A binder for this site on a TcmI family type II polyketide cyclase has to satisfy two kinds of chemistry. The target's strands and helices present a hydrophobic hollow, while the helices and loops around it carry charged side chains and exposed backbone. Covering the nonpolar surface is generally favorable, but any polar group that loses its water along the way needs a new partner.

The target sequence is: MERILVVARMRPSAEAEVAQLFAESDQTELPRLGGAVSRSLFSFHDLYFQLMEVRENAQHTMSQIRRHPEFQRLSERLTEFIEPYDPQTWRSPRDAMAREFYRWEAEPGGSPVHLVDDREGR

The starting design, a helical minibinder of 72 residues, is: EVSMTEEEFEEALKDEDNRELFEDALKKAKEKNSLNYVIRYLFADSLFFFSFGPEYYYFYEYLIPIIKKLLQ

Computed backbone of the complex, before any changes:
Amino acid sequence: MERILVVARMRPSAEAEVAQLFAESDQTELPRLGGAVSRSLFSFHDLYFQLMEVRENAQHTMSQIRRHPEFQRLSERLTEFIEPYDPQTWRSPRDAMAREFYRWEAEPGGSPVHLVDDREGR
Amino acid sequence: EVSMTEEEFEEALKDEDNRELFEDALKKAKEKNSLNYVIRYLFADSLFFFSFGPEYYYFYEYLIPIIKKLLQ
């Protein structure tokens, strides 16, 4: 399961409208086509955060998603509300993705996960 | 710097999805004559495709300078 955290800008007054737009799209087959398992939207001052969990081996066809009427509606409407964190430097979707640099997960009865260097001959 | 060469970009345009995105971006640039709007449009479009591979990201990286030059 892959986690993706997108950071952007949005006025707090747009929360209800953006939530409705995603809710309408998420009721269709679009999340399945895009490999999405979960989506959570957060706002903080003028910041927007989207946390998604996606299937690691999901297969996608952009043409199916891009031709979908609900995708077209979503993407056009979101243009009004959400913008890159820094539009001057944004050049690709990966520029909006936060870098995960630490993860800890509690496991029932388990020990903390420790990262080990998997060099040859260790 | 551009992460994709012109030849690689032309090969990428053979893909129907990439061509549609390119044509849509040009249409928006022509209609709106606003870099800010086109950037917002491309950003909104990209919010759904996070799980796509790096070739998708490289295509944006070539496309955006073209749009910027067109609108200067």

All structures here are predicted, and every change in binding is a model's estimate, not a measurement. Each candidate makes substitutions in the best binder so far, called the parent.

The first candidate combines S51G and K68R. Binder loop residue S51 hydrogen bonds to the backbone of target G34 and rests against target V54, while K68, in helix 4, only grazes target Q88 and R91. The modelled interface improves, and this candidate becomes the parent. G51 makes little contact, but R68 hydrogen bonds to the backbone of target P87, Q88 and W90. Arginine's broad guanidinium group suits a run of backbone carbonyls, a plausible source of the gain, though glycine's flexibility may also contribute.

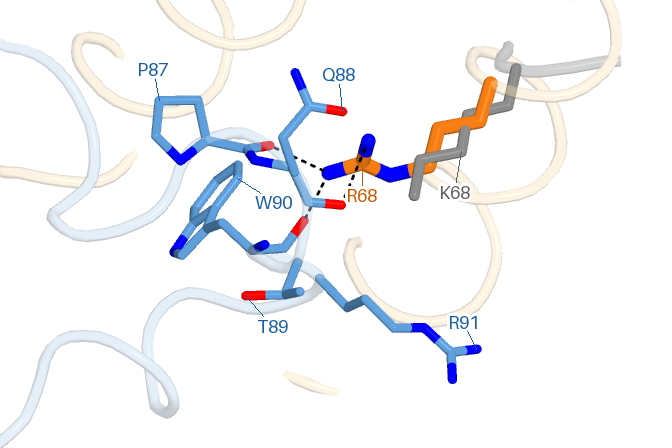
K68R beside target P87, Q88, W90 and R91, with the old side chain gray, the new one orange and the target's residues blue. Only one of the repeated predictions is pictured each time, with dashes for its possible hydrogen bonds; some don't hold up in repeat predictions, and the text doesn't count them.

Next come Y41F and P54E. In the parent, Y41 of helix 3 lightly brushes target E76 and T79, and P54 has no stable partner. The prediction is essentially unchanged, so the parent stays. F41 skims target T79 and E54 skims target R94, suggesting that neither position is engaged enough to matter in this parent.

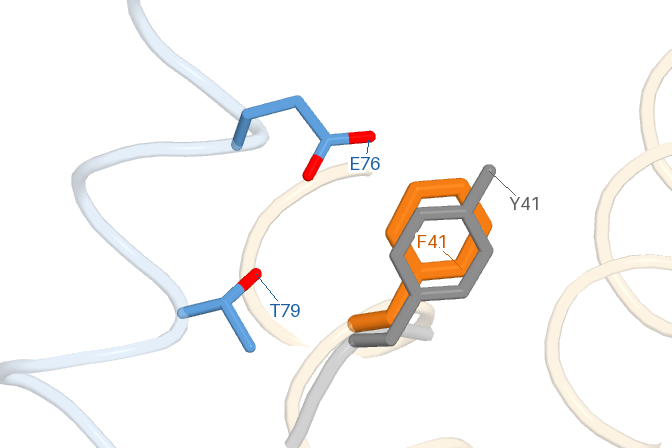
Y41F near target E76 and T79.

E16Q alters a helix 2 residue that forms a salt bridge with target R67, and F50L alters a loop residue lying against target I4, V6, M52, P93 and M97. The candidate comes out level in the prediction and is not kept. Q16 loses the salt bridge, and L50 retains only target V6. The lost contacts do not explain the tie, a reminder that a visible contact need not be an essential one.

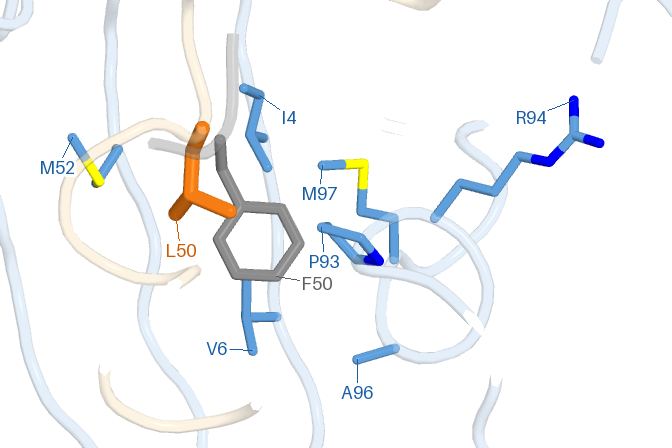
F50L among target I4, V6, M52, P93 and M97.

Another candidate pairs R40E with Y56M. From helix 3, R40 hydrogen bonds to the backbone of target T79 and E80 and forms a salt bridge with target E83. From helix 4, Y56 touches target M62 and P93. The pair underperforms in silico. E40 puts a negative charge beside target E83 and cannot donate the hydrogen bonds, while M56 keeps only target M62. Repulsion is a likely cause, although both substitutions remove contacts.

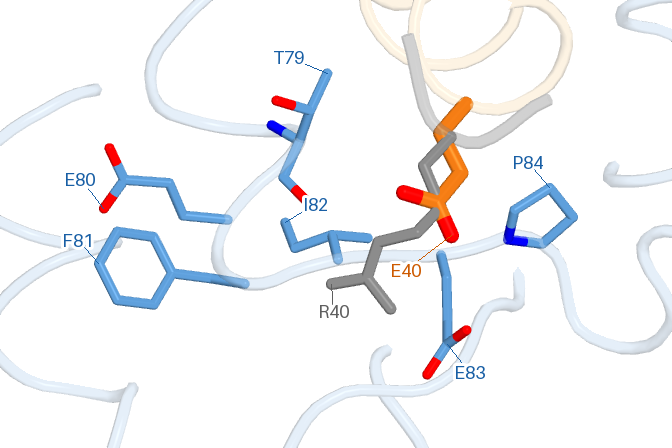
R40E beside target T79, E80 and E83.

R40M replaces the same arginine, this time alongside Y60F, whose tyrosine lies against target W90, S92 and P93. The modelled interface deteriorates. F60 keeps those neighbors, and M40 still touches target E83 but forms no salt bridge or hydrogen bonds. Since candidates with acidic and neutral replacements both fall behind, arginine's polar contacts probably matter in their own right.

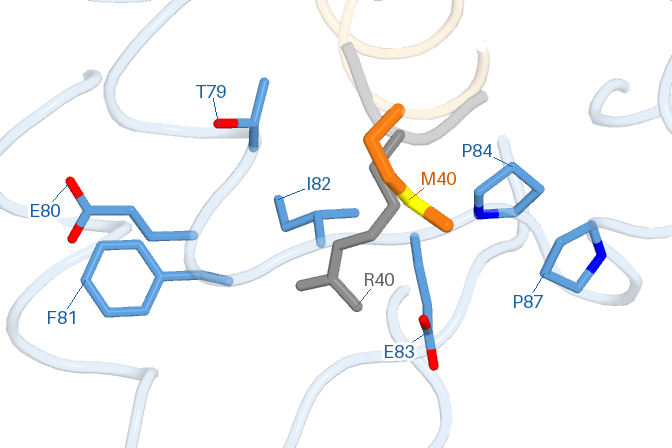
R40M with target T79, E80, E83 and P84.

N36R and F48N sit toward opposite ends of helix 3. N36 scarcely reaches target E83, whereas F48 nestles among target L30, I65, F71 and L74. The candidate comes out ahead in the prediction, and both substitutions are carried forward. R36 remains marginal. N48 stays against target F71 and L74 and hydrogen bonds to target S75, while binder Y41 settles against target S75 and E76. A smaller residue at 48 may let the helix seat differently, but its effect cannot be separated from that of the added charge at 36.

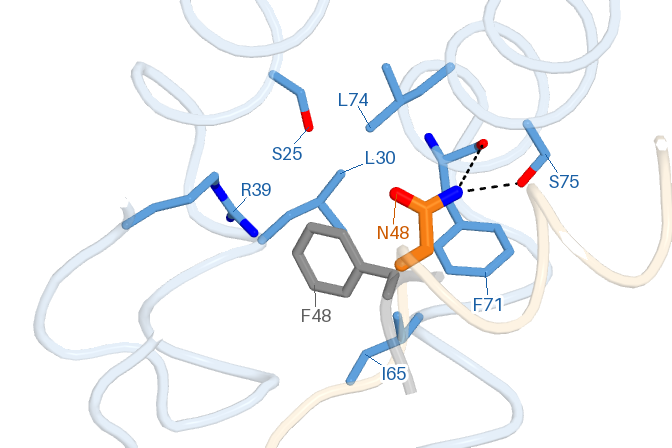
F48N among target L30, I65, F71, L74 and S75.

The next pair is D45S and Y60W. In this parent, D45 of helix 3 forms a salt bridge with target R66, hydrogen bonds to target S75 and touches target F71. Y60 still lies against target W90, S92 and P93. The candidate outperforms in silico and becomes the parent. S45 keeps only target F71, W60 keeps the tyrosine's neighbors, and binder Y41 gains a hydrogen bond to target Q72. The larger indole may cover the target loop better, and serine may be cheaper to bury than a carboxylate.

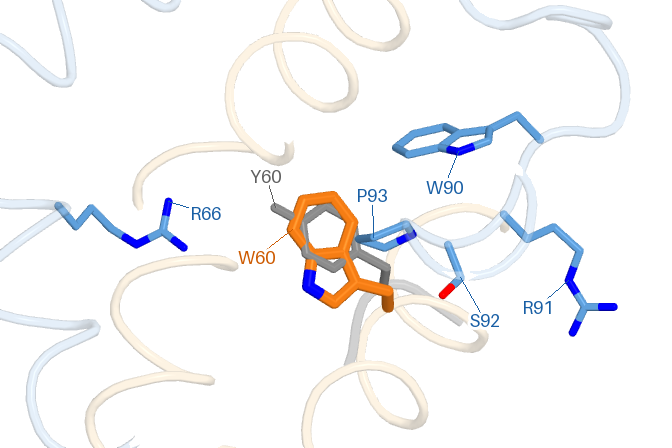
Y60W against target W90, R91, S92 and P93.

L42W and F43H change neighbors in helix 3. L42 leans on target W90, and F43 fills a pocket formed by target A8, I82, E83, P84, W90 and A96. The modelled interface deteriorates sharply. W42 hardly meets target W90, and H43 loses target A8, I82 and A96. Histidine is probably too small and polar for this pocket, and tryptophan may fit poorly next door.

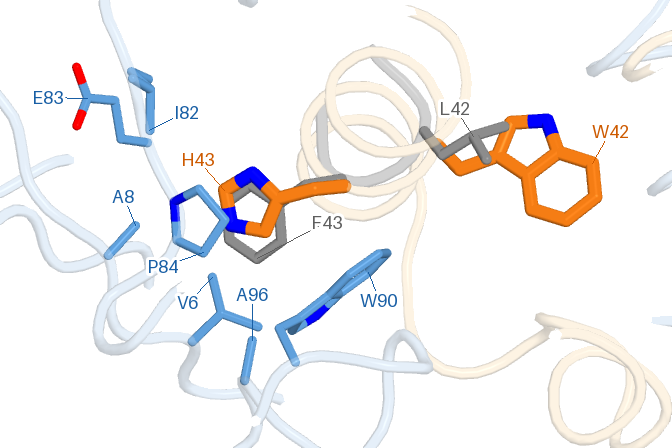
F43H and L42W with target A8, I82, P84, W90 and A96.

In helix 4, E61D is combined with I64E. E61 makes a backbone hydrogen bond to target R91 and a salt bridge with target R94, while I64 rests on target W90 and R91. This candidate comes out far behind in the prediction. D61 now pairs with target R91 instead of R94, and E64 has only a glancing contact with target R91. Shortening one side chain and charging a nonpolar one plausibly unsettle the helix on this loop.

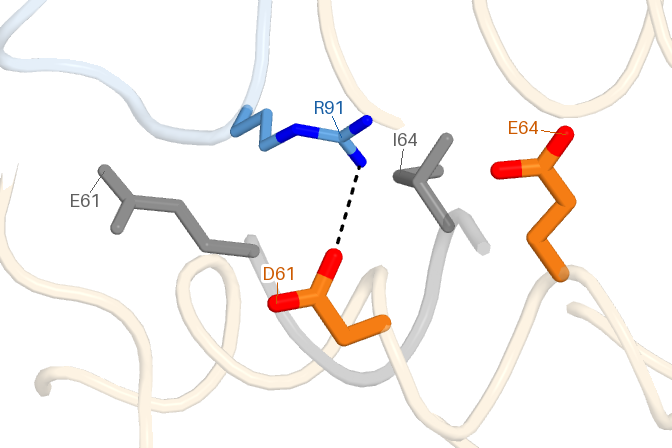
E61D and I64E near target R91, with the parent laid onto the new pose.

Y56F comes with E61L. The parent's Y56 touches target M62 and hydrogen bonds to target R66, and its E61 engages target R91 and R94. In silico, the pair underperforms by a wide margin. F56 contacts target M62 and P93 but lacks the hydroxyl, and L61 cannot form a salt bridge. Each substitution removes a polar link to a target arginine, so either could be responsible.

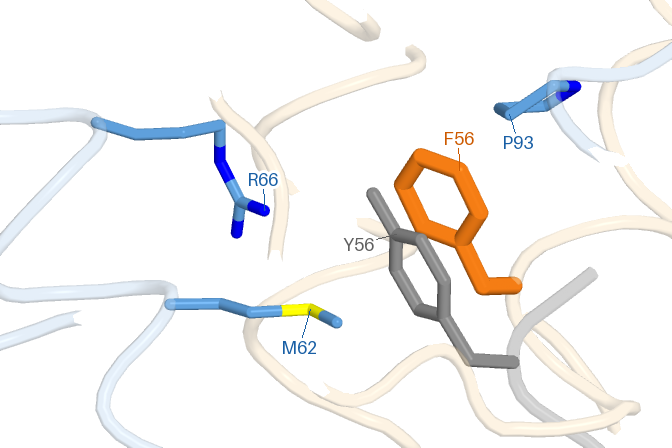
Y56F beside target M62, R66 and P93.

L21F changes a helix 2 residue lying against target R66, while F43L changes the ring in the pocket by target A8 and A96. The result falls far behind the parent in the prediction. F21 keeps its partner, but L43 no longer reaches target A8 or A96. Hydrophobicity alone may therefore be insufficient at 43, although the extra bulk at 21 could also carry a cost.

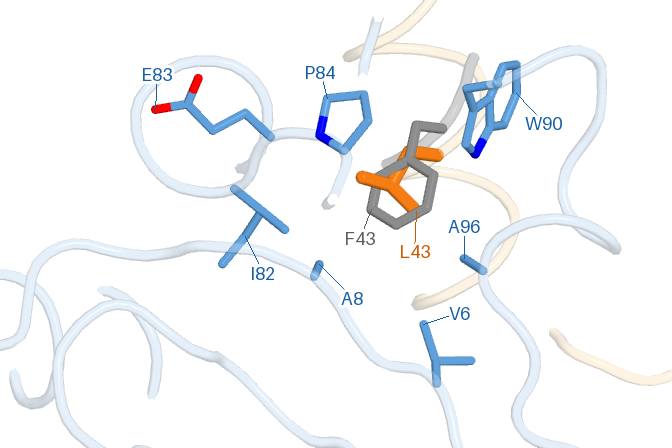
F43L among target A8, I82, P84, W90 and A96.

Y41L is tried with E61D. Y41 now hydrogen bonds to target Q72 and lies along target S75 and E76, and E61 links to target R91 and R94. The modelled interface deteriorates greatly. L41 touches target S75, E76 and T79 without the hydrogen bond. D61 keeps the salt bridge to target R94 but bonds to target S92 in place of R91. The missing phenol, the shorter acid or both may shift the binder.

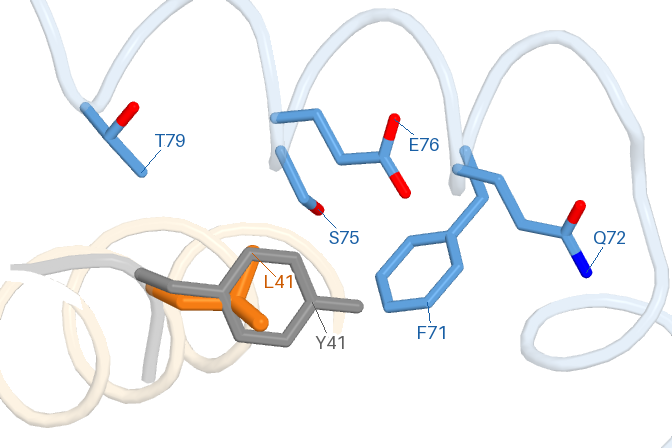
Y41L beside target Q72, S75, E76 and T79.

E16W and D24Y both fall in helix 2. E16 touches target S63 and pairs with target R67, while D24 forms a salt bridge with target R66 and a hydrogen bond with target Q72. The candidate heavily underperforms in silico. W16 finds no lasting partner, and Y24 contacts target Q72 and hydrogen bonds to target E76. Because the earlier candidate with E16Q lost a salt bridge without apparent harm, the likelier problems are aromatic bulk or the loss of D24.

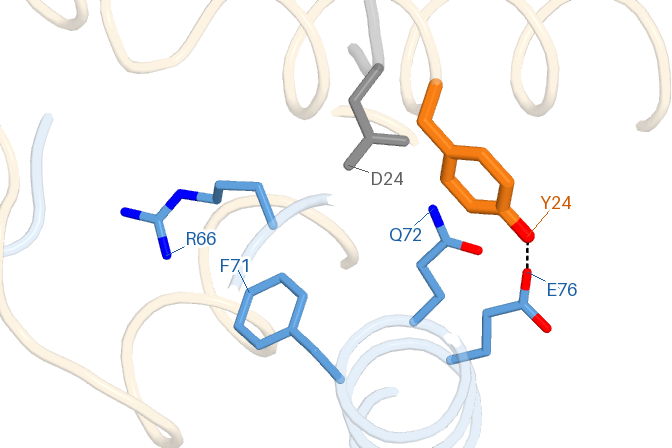
D24Y with target R66, F71, Q72 and E76.

Y37W and F43V change a helix 3 tyrosine resting on target T79 and the phenylalanine that reaches target A8 and A96. The prediction puts this candidate far behind. W37 adds contact with target E76 and a hydrogen bond to target T79, but V43 retains only target P84 and W90. As with histidine and leucine, an underfilled pocket is the likely explanation.

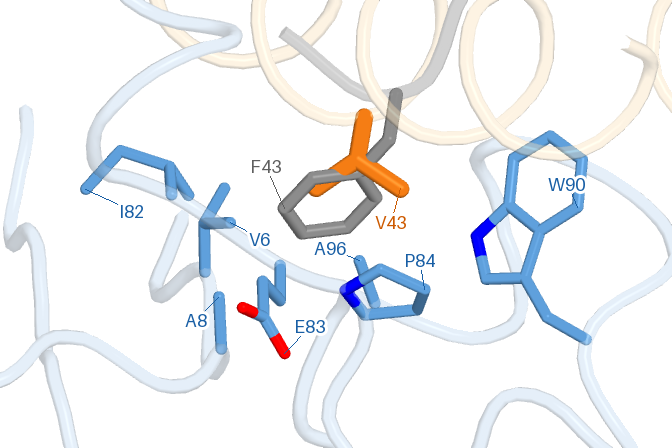
F43V among target A8, I82, P84, W90 and A96.

Y41S replaces the tyrosine spanning target Q72, S75 and E76, and S46V replaces a helix 3 serine touching target P93. A large deterioration of the modelled interface follows. V46 adds contact with target W90, whereas S41 merely brushes target T79. Serine's hydroxyl apparently cannot stand in for one held at the end of a ring, though crowding by valine remains possible.

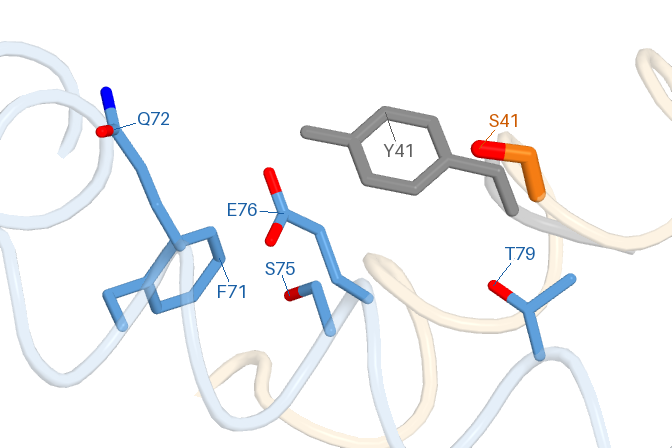
Y41S near target Q72, S75, E76 and T79.

F49I and W60R alter two aromatic residues. Binder loop residue F49 sits among target M62, I65, R66 and F71, and W60 covers target W90, S92 and P93. The candidate underperforms severely in silico. The model cannot place this binder reliably, so there are no new contacts to interpret. Losing both rings may remove too much of the surface that positions it.

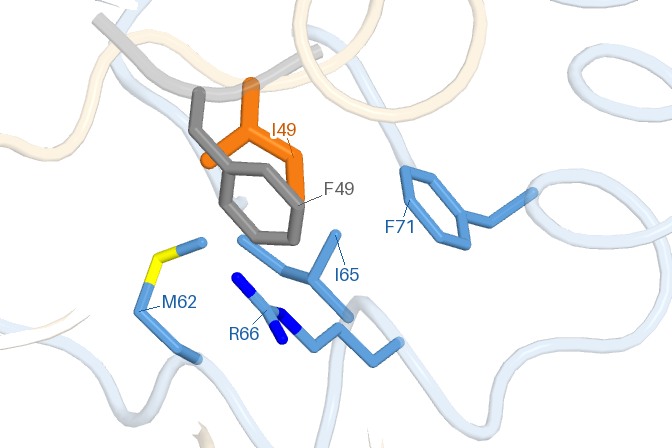
F49I with target M62, I65, R66 and F71.

E20A is paired with Y41V. From helix 2, E20 forms a salt bridge with target R67, while Y41 engages target Q72, S75 and E76. This pair comes out far behind in the prediction. A20 makes no consistent contact, and V41 only skims target T79. Both side chains seem too short to replace what is lost, and their shares of the cost are unknown.

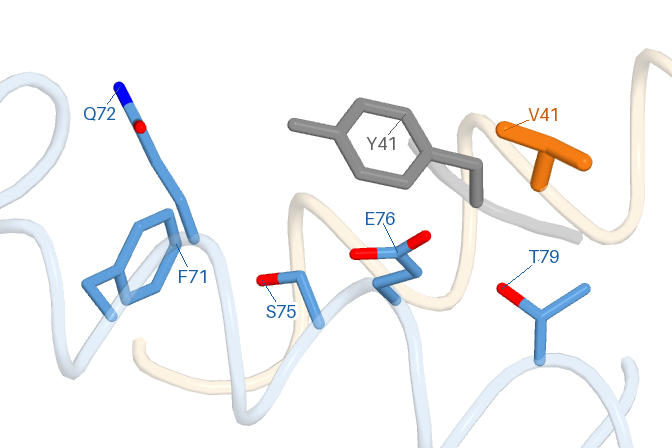
Y41V beside target Q72, S75, E76 and T79.

L42S and I64E change residues that both lean on target W90, with I64 also touching target R91. The modelled interface deteriorates steeply. S42 still meets target W90, but E64 has no stable contact. Together with the earlier I64E candidate, this suggests that the target tryptophan prefers nonpolar cover, though neither candidate isolates position 64.

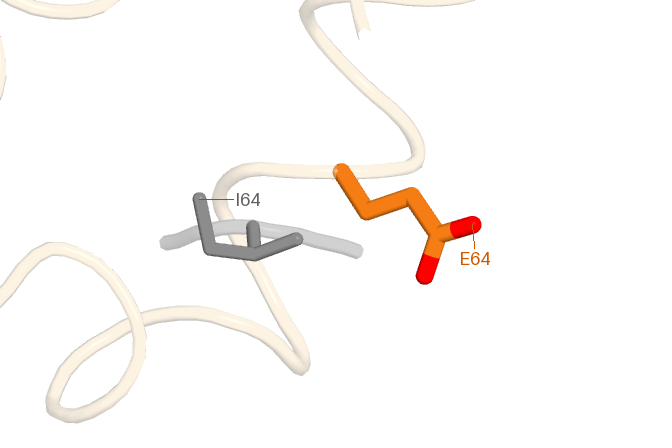
I64E with the parent laid onto the new pose and no target residue close enough to be drawn.

K28R accompanies Y56M. K28, in helix 2, forms a salt bridge with target E76, and Y56 contacts target M62 and R66. The candidate greatly underperforms its parent in silico. R28 preserves the salt bridge, while M56 loses the hydrogen bond to target R66 and hardly reaches target M62. The tyrosine's loss is the likelier cause, consistent with the other candidates that replace it.

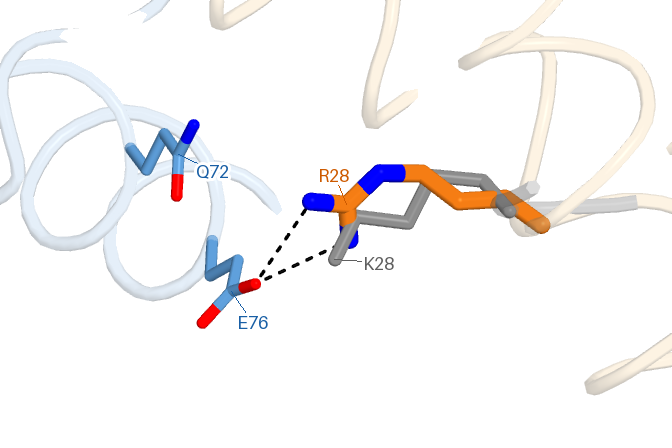
K28R near target Q72 and E76.

The best design overall carries S51G, K68R, N36R, F48N, D45S and Y60W. It comes out far ahead of the starting design in the prediction, with a confidently modelled interface.

Its sequence is: EVSMTEEEFEEALKDEDNRELFEDALKKAKEKNSLRYVIRYLFASSLNFFGFGPEYYYFWEYLIPIIRKLLQ

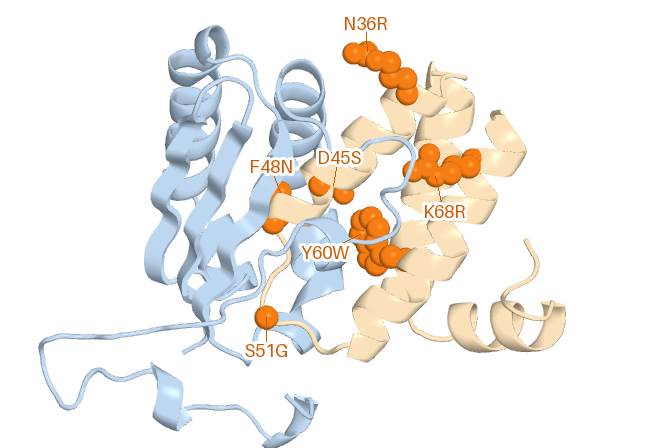
The whole final complex, with the target pale blue, the binder pale orange and the side chains that differ from the start as orange spheres.

Against this target, the predictions favor aromatic anchors surrounded by well-matched polar groups, with the caution that every substitution is judged as part of a pair. On the binder, they favor phenylalanine at 43 to reach target A8 and A96, F49 against target M62, I65 and F71, and W60, L42 and I64 around target W90. Tyrosines at binder positions 41 and 56 supply both a ring and a hydrogen bond, to target Q72 and R66 respectively. At the rim, the favored binder residues are arginines at 40 and 68 for the target's exposed backbone, glutamate at 61 for target R94, and acids along helix 2 facing target R66 and R67.

More bulk is not favored everywhere: the best binder has small polar residues at 45 and 48 and glycine at 51, and an earlier parent tolerates leucine at 50. The predictions argue against shrinking F43, removing the rings at 41 or 56, replacing F49 and W60 together, neutralizing or reversing R40, shortening or neutralizing E61, and placing an acid at 64.